A valine near the C terminus of bacterial small ribosomal subunit protein uS17 offers a binder both a hydrophobic side chain and a strand backbone to pair with. Here the binder is an antibody Fv, whose heavy chain starts out along that strand while light CDR1 lies against the target's N-terminal strands.

Target sequence: MRGYVVSDKMDKTIVVEVEDRVKHALYGKVLRRNKKIKAHDEENSAGIGDLVIISETRPLSATKRFRLVEIVEKAK

Starting Fv: VH: QVQLQQSGAELSKPGASVKMSCKASGYNFSVYGMHWIKQRPGQGLEWIGYIVQRFQWIEYNQNFKDKATLTADKSSSTAYMELSSLTSEDSAVYYCARFLISDRYWGQGTTLTVSS VL: DIQLTQSPSSLAVSAGDNVTMSCKSSQSVLYDLMNKNFLAWYQQKPGQSPKLLIYWASTRASGVPDRFTGSGSGTDFTLTISRVQVEDLAIYYCHQQYYLTTFGGGTKLEIK

The two are predicted to dock like this:
């Protein structure tokens, strides 16, 4: 799952904005819905604006079920 | 500055295995993918797979999943690729590379020759 | 798997000519959230590692002359070289990073 880091304020945790596509029932077109996912970042490696890949993992908390697995592009 | 220094040329026999290395410097090795690419003489570039050391995250091209094994060692900032059950088709130059979208580095290549 | 098909496989031109080469992907490589294409172009001269020319389909890498132009979106991409120089003799590859990564088969540019 690919997205942008929108927050890195919490220790060992990033918030990643990802695209969530939902098909509109009436018109049959794909609706783009962005959602925010908390991901574990053990060494605080990612910063705001970085393009990252996150992967599902065992639940780390009630809202943290993903972890950082790659930085694909650094923010400018 | 980022540098990827690959191990030297290899001469191997069919059926053997070989392990080659790629030593990274000038950046945080653990958080970025290290890619491996095969190029046979006079032929194109073929992606083998990549590893992200921090998370032991590994992806393979399906054509190489029974041929290549990727590992990495954080303490030496070195990625490794082992090729098994060598045949003449494995004779190629093998590159390691870091593929950030806007900032890409390639190693100098390791030449593998498999001959009887 | 995303396959990239390059055409032509080779071409020969005179110095000063303009050339165009194509890369077509089997699936869209457009990342909708950014409106960016995960498509790059490389130049590989004999005996050398590939050199990045273009990323995001149309953004020139640092130090690349402006006679190299990338264009296209989704599945159809083009590299154009204006006023070809003798040193542009190389094989040109397209490269996608939308899903895992793959390379095109290459286009060999020769100078008559």

Every structure and outcome below reflects how a prediction model sees the interface, and none is a laboratory measurement. Numbering is sequential along each chain. Antibody residues are marked heavy or light, and unmarked residues belong to the target. Each variant is compared with the parent sequence, the best design up to that point.

## Variant 1: heavy CDR2 and the light chain

Heavy F55G + light D32S + light Q97G shrinks three side chains. Heavy F55 rests on L68 and V69, light D32 engages R21 and R32 but sits near the like-charged E19, and light Q97 grazes R2. The calculation has no real preference, so the parent sequence stays. Light S32 hydrogen-bonds to E19, while heavy G55 only brushes R67. Relief of charge repulsion may offset the lost contacts.

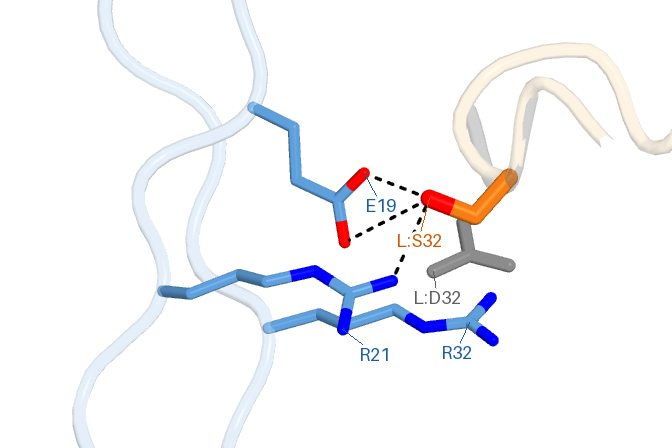
Light D32S near E19, R21 and R32, with the old side chain gray, the new one orange and target residues blue. Only one of the repeated predictions is pictured each time, with dashes for its possible hydrogen bonds; the text follows the consensus of the predictions, so the two can differ.

## Variant 2: heavy position 31

Heavy V31P replaces a CDR1 valine that lies against I71 and pairs with its backbone. The mutation is favored by the calculation and enters the parent sequence. Proline keeps both interactions and also reaches S45. Its ring restricts the backbone, which may hold the loop in a shape suited to pairing with I71.

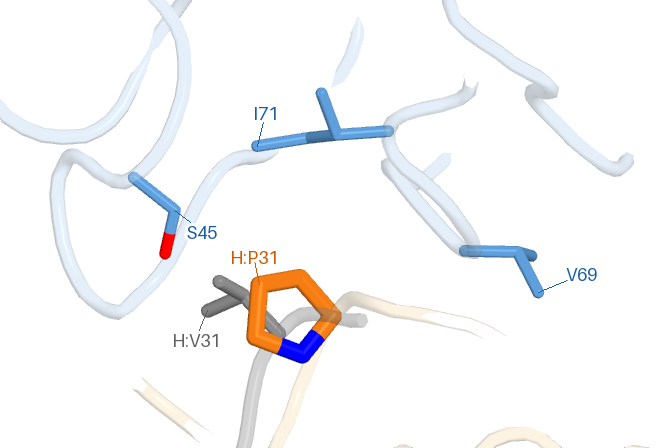
Heavy V31P with S45, V69 and I71.

## Variant 3: heavy CDR2 and CDR3

Heavy Y50K + heavy L100S + heavy S102K alters a tyrosine hydrogen-bonded to E70, a leucine against V72 and a serine hydrogen-bonded to E73. By the model, binding is about as likely as before, and nothing is kept. Heavy K50 forms a salt bridge with E70, but the hydrogen bonds to E73 go, as does the backbone pairing of heavy I101 with V72. The gain and losses may cancel.

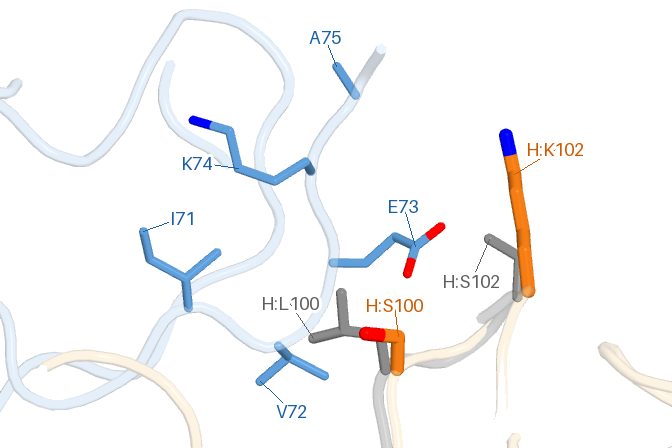
Heavy L100S + heavy S102K beside V72, E73 and K74.

## Variant 4: both CDR1 loops and heavy CDR2

In heavy S30F + heavy Y50L + light Y31W, the old serine skims E43, heavy Y50 bonds to E70, and light Y31 covers R2 and L51 while hydrogen-bonding to the R2 backbone. The variant is disfavored by the calculation and dropped. Light W31 spreads across R2, G3, Y4 and L51, but heavy F30 finds no lasting partner and heavy L50 hardly reaches E70. Leaving that carboxylate without its polar partner is a plausible cost.

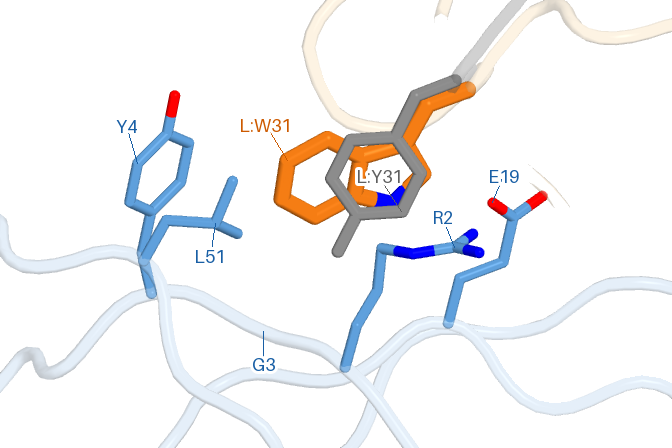
Light Y31W with R2, G3, Y4 and L51.

## Variant 5: heavy CDR2 and light CDR1

Heavy F55A + light D32H + light M34N replaces a phenylalanine now against R67 and V69, an aspartate touching R32 close to E19, and a methionine on L51. This variant is more likely to bind, by the model, and becomes the parent sequence.

Heavy A55 retains V69 and makes a backbone hydrogen bond with R67. Light H32 stays on R32 without putting a negative charge beside E19, and light N34 hydrogen-bonds to Y4. Any of these may help, though removing the aspartate brings no net gain in variant 1.

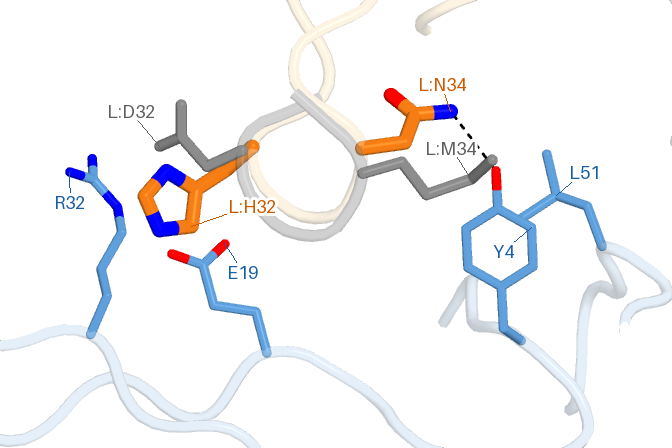
Light D32H + light M34N among Y4, E19, R32 and L51.

## Variant 6: light CDR1 and CDR3

Light L33I + light F38R + light Y98F changes a leucine loosely placed near V18, a phenylalanine against R2 and L51, and a tyrosine with a backbone hydrogen bond to R2. The model rates binding less likely, so the parent sequence stands. Light I33 settles on Y4 and V18, and light F98 keeps its bond, but light R38 leaves R2 and L51. A positive charge probably suits that arginine and leucine poorly.

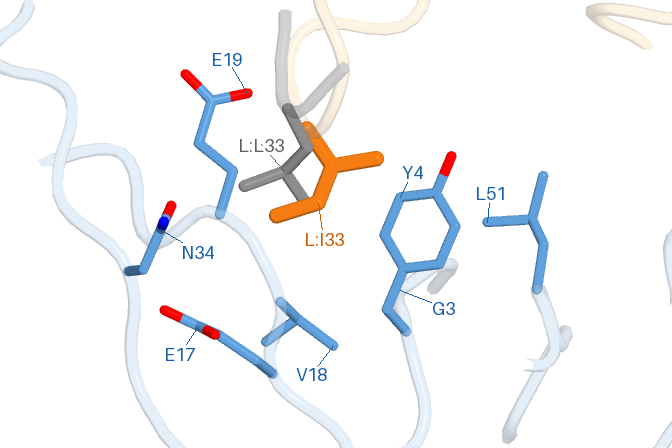
Light L33I with Y4, V18 and neighboring target residues.

## Variant 7: heavy position 32

Heavy Y32W enlarges a CDR1 ring that lies against I71 and K74. It is strongly disfavored by the calculation and is not kept. Tryptophan touches the same residues, but heavy P31 loses its packing against I71, heavy L100 comes off V72, and heavy S102 loses a hydrogen bond to E73. The larger ring seems to crowd its neighbors away from the strand.

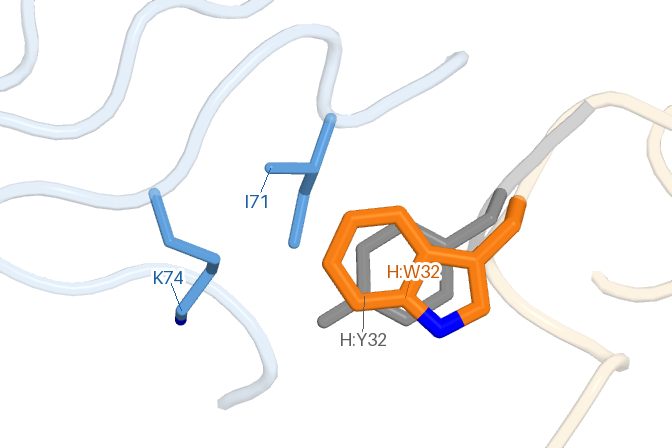
Heavy Y32W with I71 and K74.

## Variant 8: all three heavy CDRs

Heavy Y32W + heavy R54N + heavy L100G combines that tryptophan with changes to an arginine salt-bridged to E43 and the leucine on V72. The calculation puts it level with the parent sequence, which is retained. Heavy W32 now stretches along I71 through K74, and heavy N54 still touches E43. Removing the leucine may make room for the ring, although the two accompanying mutations are not tested separately.

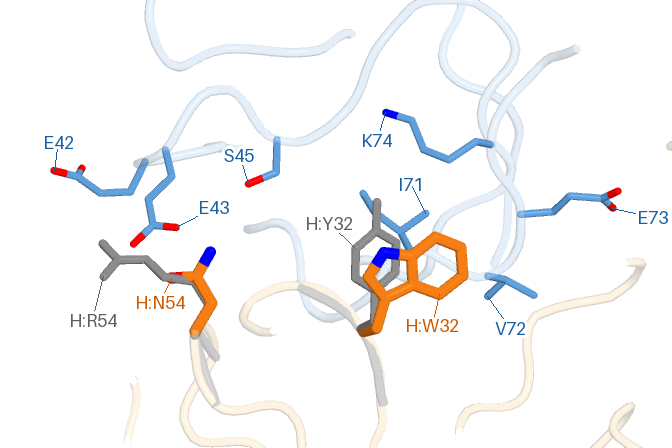
Heavy Y32W + heavy R54N with E43 and I71 through K74.

## Variant 9: heavy CDR1 and CDR3

Heavy Y32K + heavy L100Q + heavy I101Y replaces the ring on I71 and K74, the leucine on V72, and the isoleucine paired with the V72 backbone. Binding is far less likely, by the model, and the variant is discarded. Heavy K32 keeps only I71, heavy Q100 makes glancing contact, and heavy Y101 reaches L51 while trading the V72 pairing for a backbone hydrogen bond with E73. CDR3 appears to fit the strand less well.

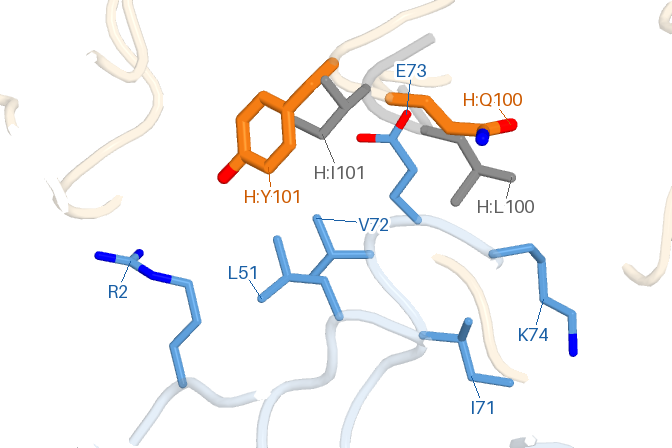
Heavy I101Y + heavy L100Q near L51, V72 and E73.

## Variant 10: both CDR1 loops

In heavy N28K + light Y31W + light L33F, the old asparagine has no stable contact, the tyrosine sits on R2 and L51, and the leucine only skims the surface around V18. The calculation favors the variant, and all three mutations are carried forward.

Heavy K28 forms a salt bridge with E43 and hydrogen-bonds to its backbone and to S45, while heavy S30 gains a bond to E43. Light W31 covers R2, G3, Y4 and L51, and light F33 lies across Y4, E17, V18, E19 and N34. Charge pairing and broader aromatic coverage probably contribute, in unknown shares. The tryptophan also appears in variant 4, which suggests that the heavy mutations are the liability there.

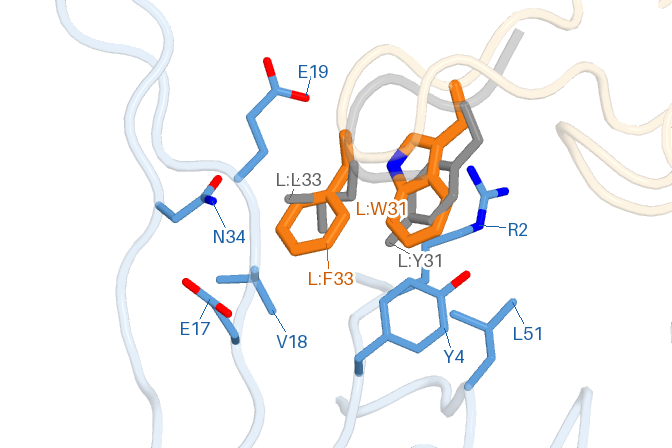
Light L33F + light Y31W with R2, Y4, V18, E19 and L51.

## Variant 11: heavy position 55

Heavy A55E puts an acid in place of the CDR2 alanine that touches V69 and bonds to R67. The model finds it less likely to bind, so alanine stays. Despite the nearby R67, glutamate makes no steady contact, and heavy S30 loses its bond to E43. A long, charged side chain is probably a poor match for the nonpolar V69.

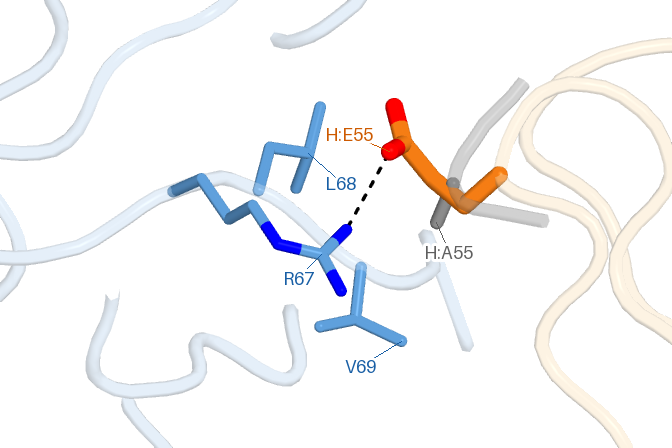
Heavy A55E beside R67, L68 and V69.

## Variant 12: both CDR2 loops

Of the residues changed by heavy Q53A + heavy R54S + light T59D, only the arginine holds the target, through its salt bridge with E43. The calculation is essentially indifferent, and the parent sequence is unchanged. Heavy S54 just grazes E43, and the other two remain out of contact. The bridge may be dispensable because heavy K28 also pairs with E43.

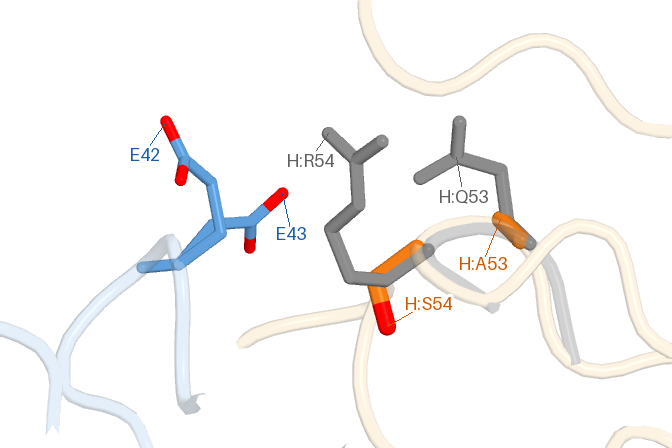
Heavy R54S + heavy Q53A near E42 and E43.

## Variant 13: heavy positions 32, 99 and 101

Heavy Y32L + heavy F99K + heavy I101K changes the tyrosine on I71 and K74, a phenylalanine at the edge of V72, and the isoleucine that pairs with V72 and touches E73. The calculation strongly disfavors it, and it is dropped. The model cannot place this Fv with confidence, so no contacts explain the result. Two lysines may be hard to accommodate near V72.

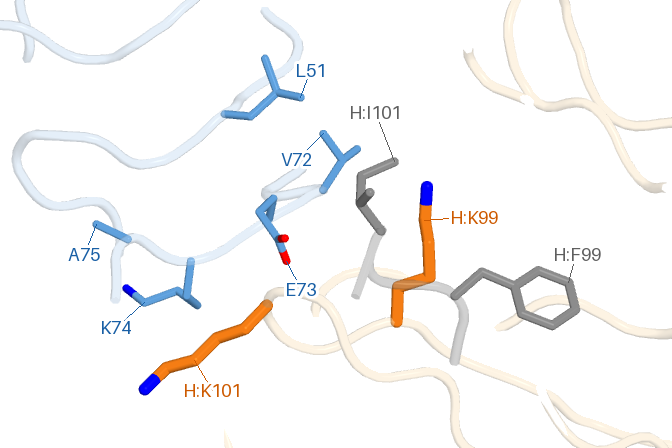
Heavy I101K + heavy F99K, laid onto the parent sequence's pose, near L51, V72 and E73.

## Variant 14: heavy 33, light 32 and light 38

Heavy G33K + light H32Q + light F38E replaces a glycine bordering E70, the histidine on R32, and the phenylalanine on R2 and L51. By the model, the variant is much less likely to bind, and it is set aside. Heavy K33 and light E38 form salt bridges with E70 and R2 respectively, and light Q32 bonds to R21. However, heavy Y50 loses E70 and heavy Y32 loses K74. The new charge pairs apparently fail to repay the packing they displace.

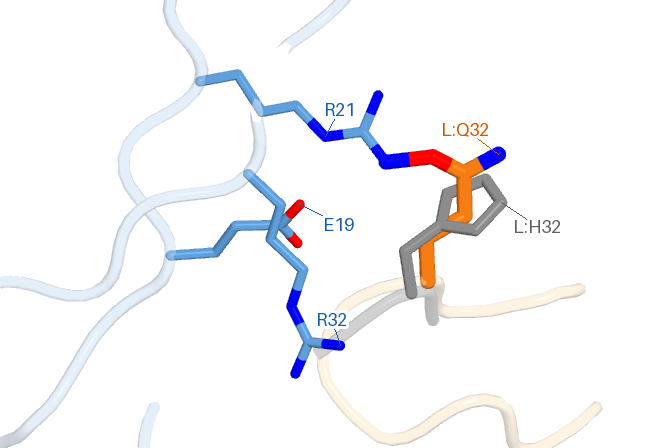
Light H32Q with E19, R21 and R32.

## Variant 15: heavy 52, light 38 and light 97

Heavy V52M + light F38Y + light Q97N alters a valine against E70, the same phenylalanine on R2 and L51, and a glutamine skimming R2. It is heavily disfavored by the calculation and goes no further. Heavy M52 shifts to V69, heavy Y50 no longer lies against E70, and light Y38 keeps L51 but not R2. Both spots may have little room for extra atoms, though no single mutation can be blamed.

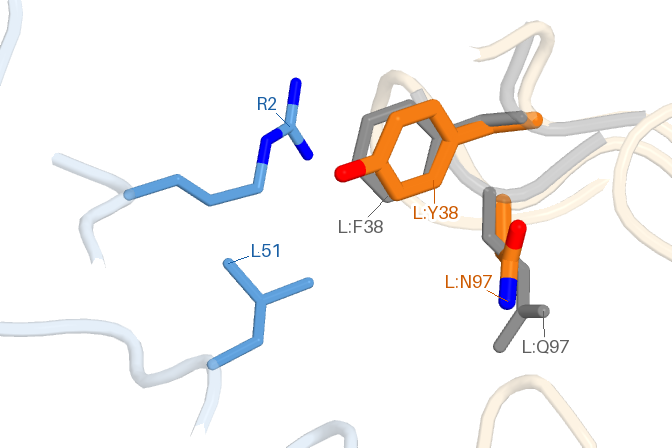
Light F38Y + light Q97N with R2 and L51.

## Variant 16: heavy position 30

Heavy S30T adds a methyl group to the CDR1 serine that hydrogen-bonds to E43. The model sees about the same likelihood of binding, and serine remains. Threonine makes the same bond, so either small hydroxyl side chain seems to serve.

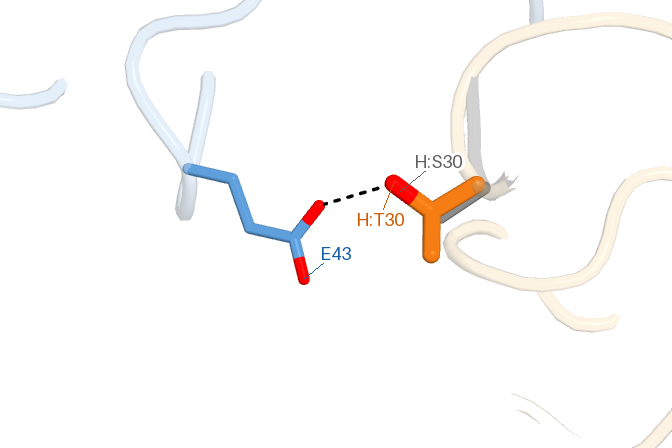
Heavy S30T beside E43.

## Variant 17: heavy 57, heavy 101 and light 32

Heavy W57E + heavy I101N + light H32N replaces a tryptophan on S55 and V69, the isoleucine paired with V72, and the histidine on R32. The calculation disfavors the variant, leaving the parent sequence in place. Heavy N101 preserves the backbone pairing and light N32 makes a backbone hydrogen bond with R32, but heavy E57 gives up S55 and heavy Y50 loses E70. Swapping a large ring for an acid may unsettle the region around E70.

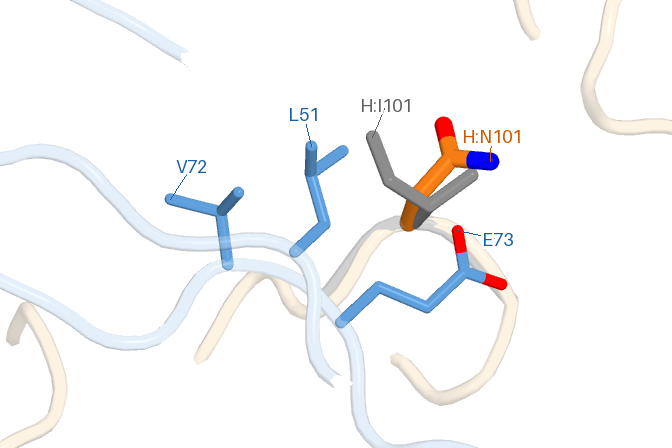
Heavy I101N with L51, V72 and E73.

## What this target wants

The best design is variant 10, which carries heavy N28K + heavy V31P + heavy F55A + light Y31W + light D32H + light L33F + light M34N. By the model, it is far more likely to bind than the starting Fv, and its interface is predicted with confidence.

Final Fv: VH: QVQLQQSGAELSKPGASVKMSCKASGYKFSPYGMHWIKQRPGQGLEWIGYIVQRAQWIEYNQNFKDKATLTADKSSSTAYMELSSLTSEDSAVYYCARFLISDRYWGQGTTLTVSS VL: DIQLTQSPSSLAVSAGDNVTMSCKSSQSVLWHFNNKNFLAWYQQKPGQSPKLLIYWASTRASGVPDRFTGSGSGTDFTLTISRVQVEDLAIYYCHQQYYLTTFGGGTKLEIK

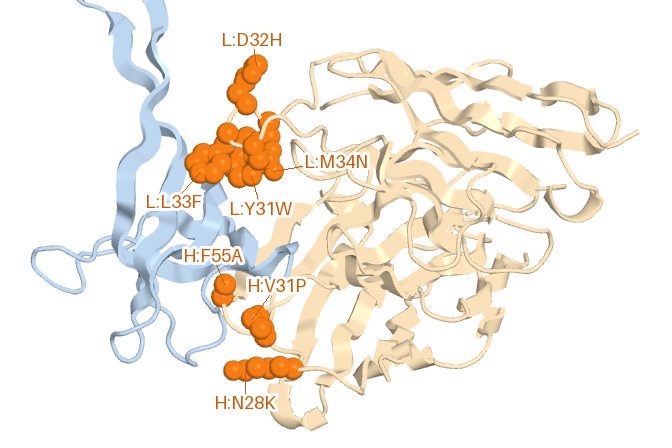
The final complex, with the target pale blue, the binder pale orange and side chains that differ from the start as orange spheres.

The predictions favor a close fit along the strand from V69 to E73. Heavy P31 and heavy I101 pair with the backbones of I71 and V72, supported by heavy Y32 and the hydroxyl of heavy S102. E70 is best served by a hydrogen-bonding or positive side chain at heavy 50, with compact heavy V52 nearby, while heavy A55 and heavy W57 give V69 nonpolar company.

On the flanks, the model favors lysine at heavy 28 and a small hydroxyl at heavy 30 facing E43. It also favors aromatic rings at light 31, 33 and 38 over R2, Y4, V18 and L51, with uncharged polar residues at light 32 and 34. Most of these preferences come from combined mutations.

The predictions argue against tryptophan at heavy 32 on its own and glutamate at heavy 55. Every variant that replaces light F38 or heavy I101, or pulls heavy 50 away from E70, is also disfavored, even when it adds salt bridges.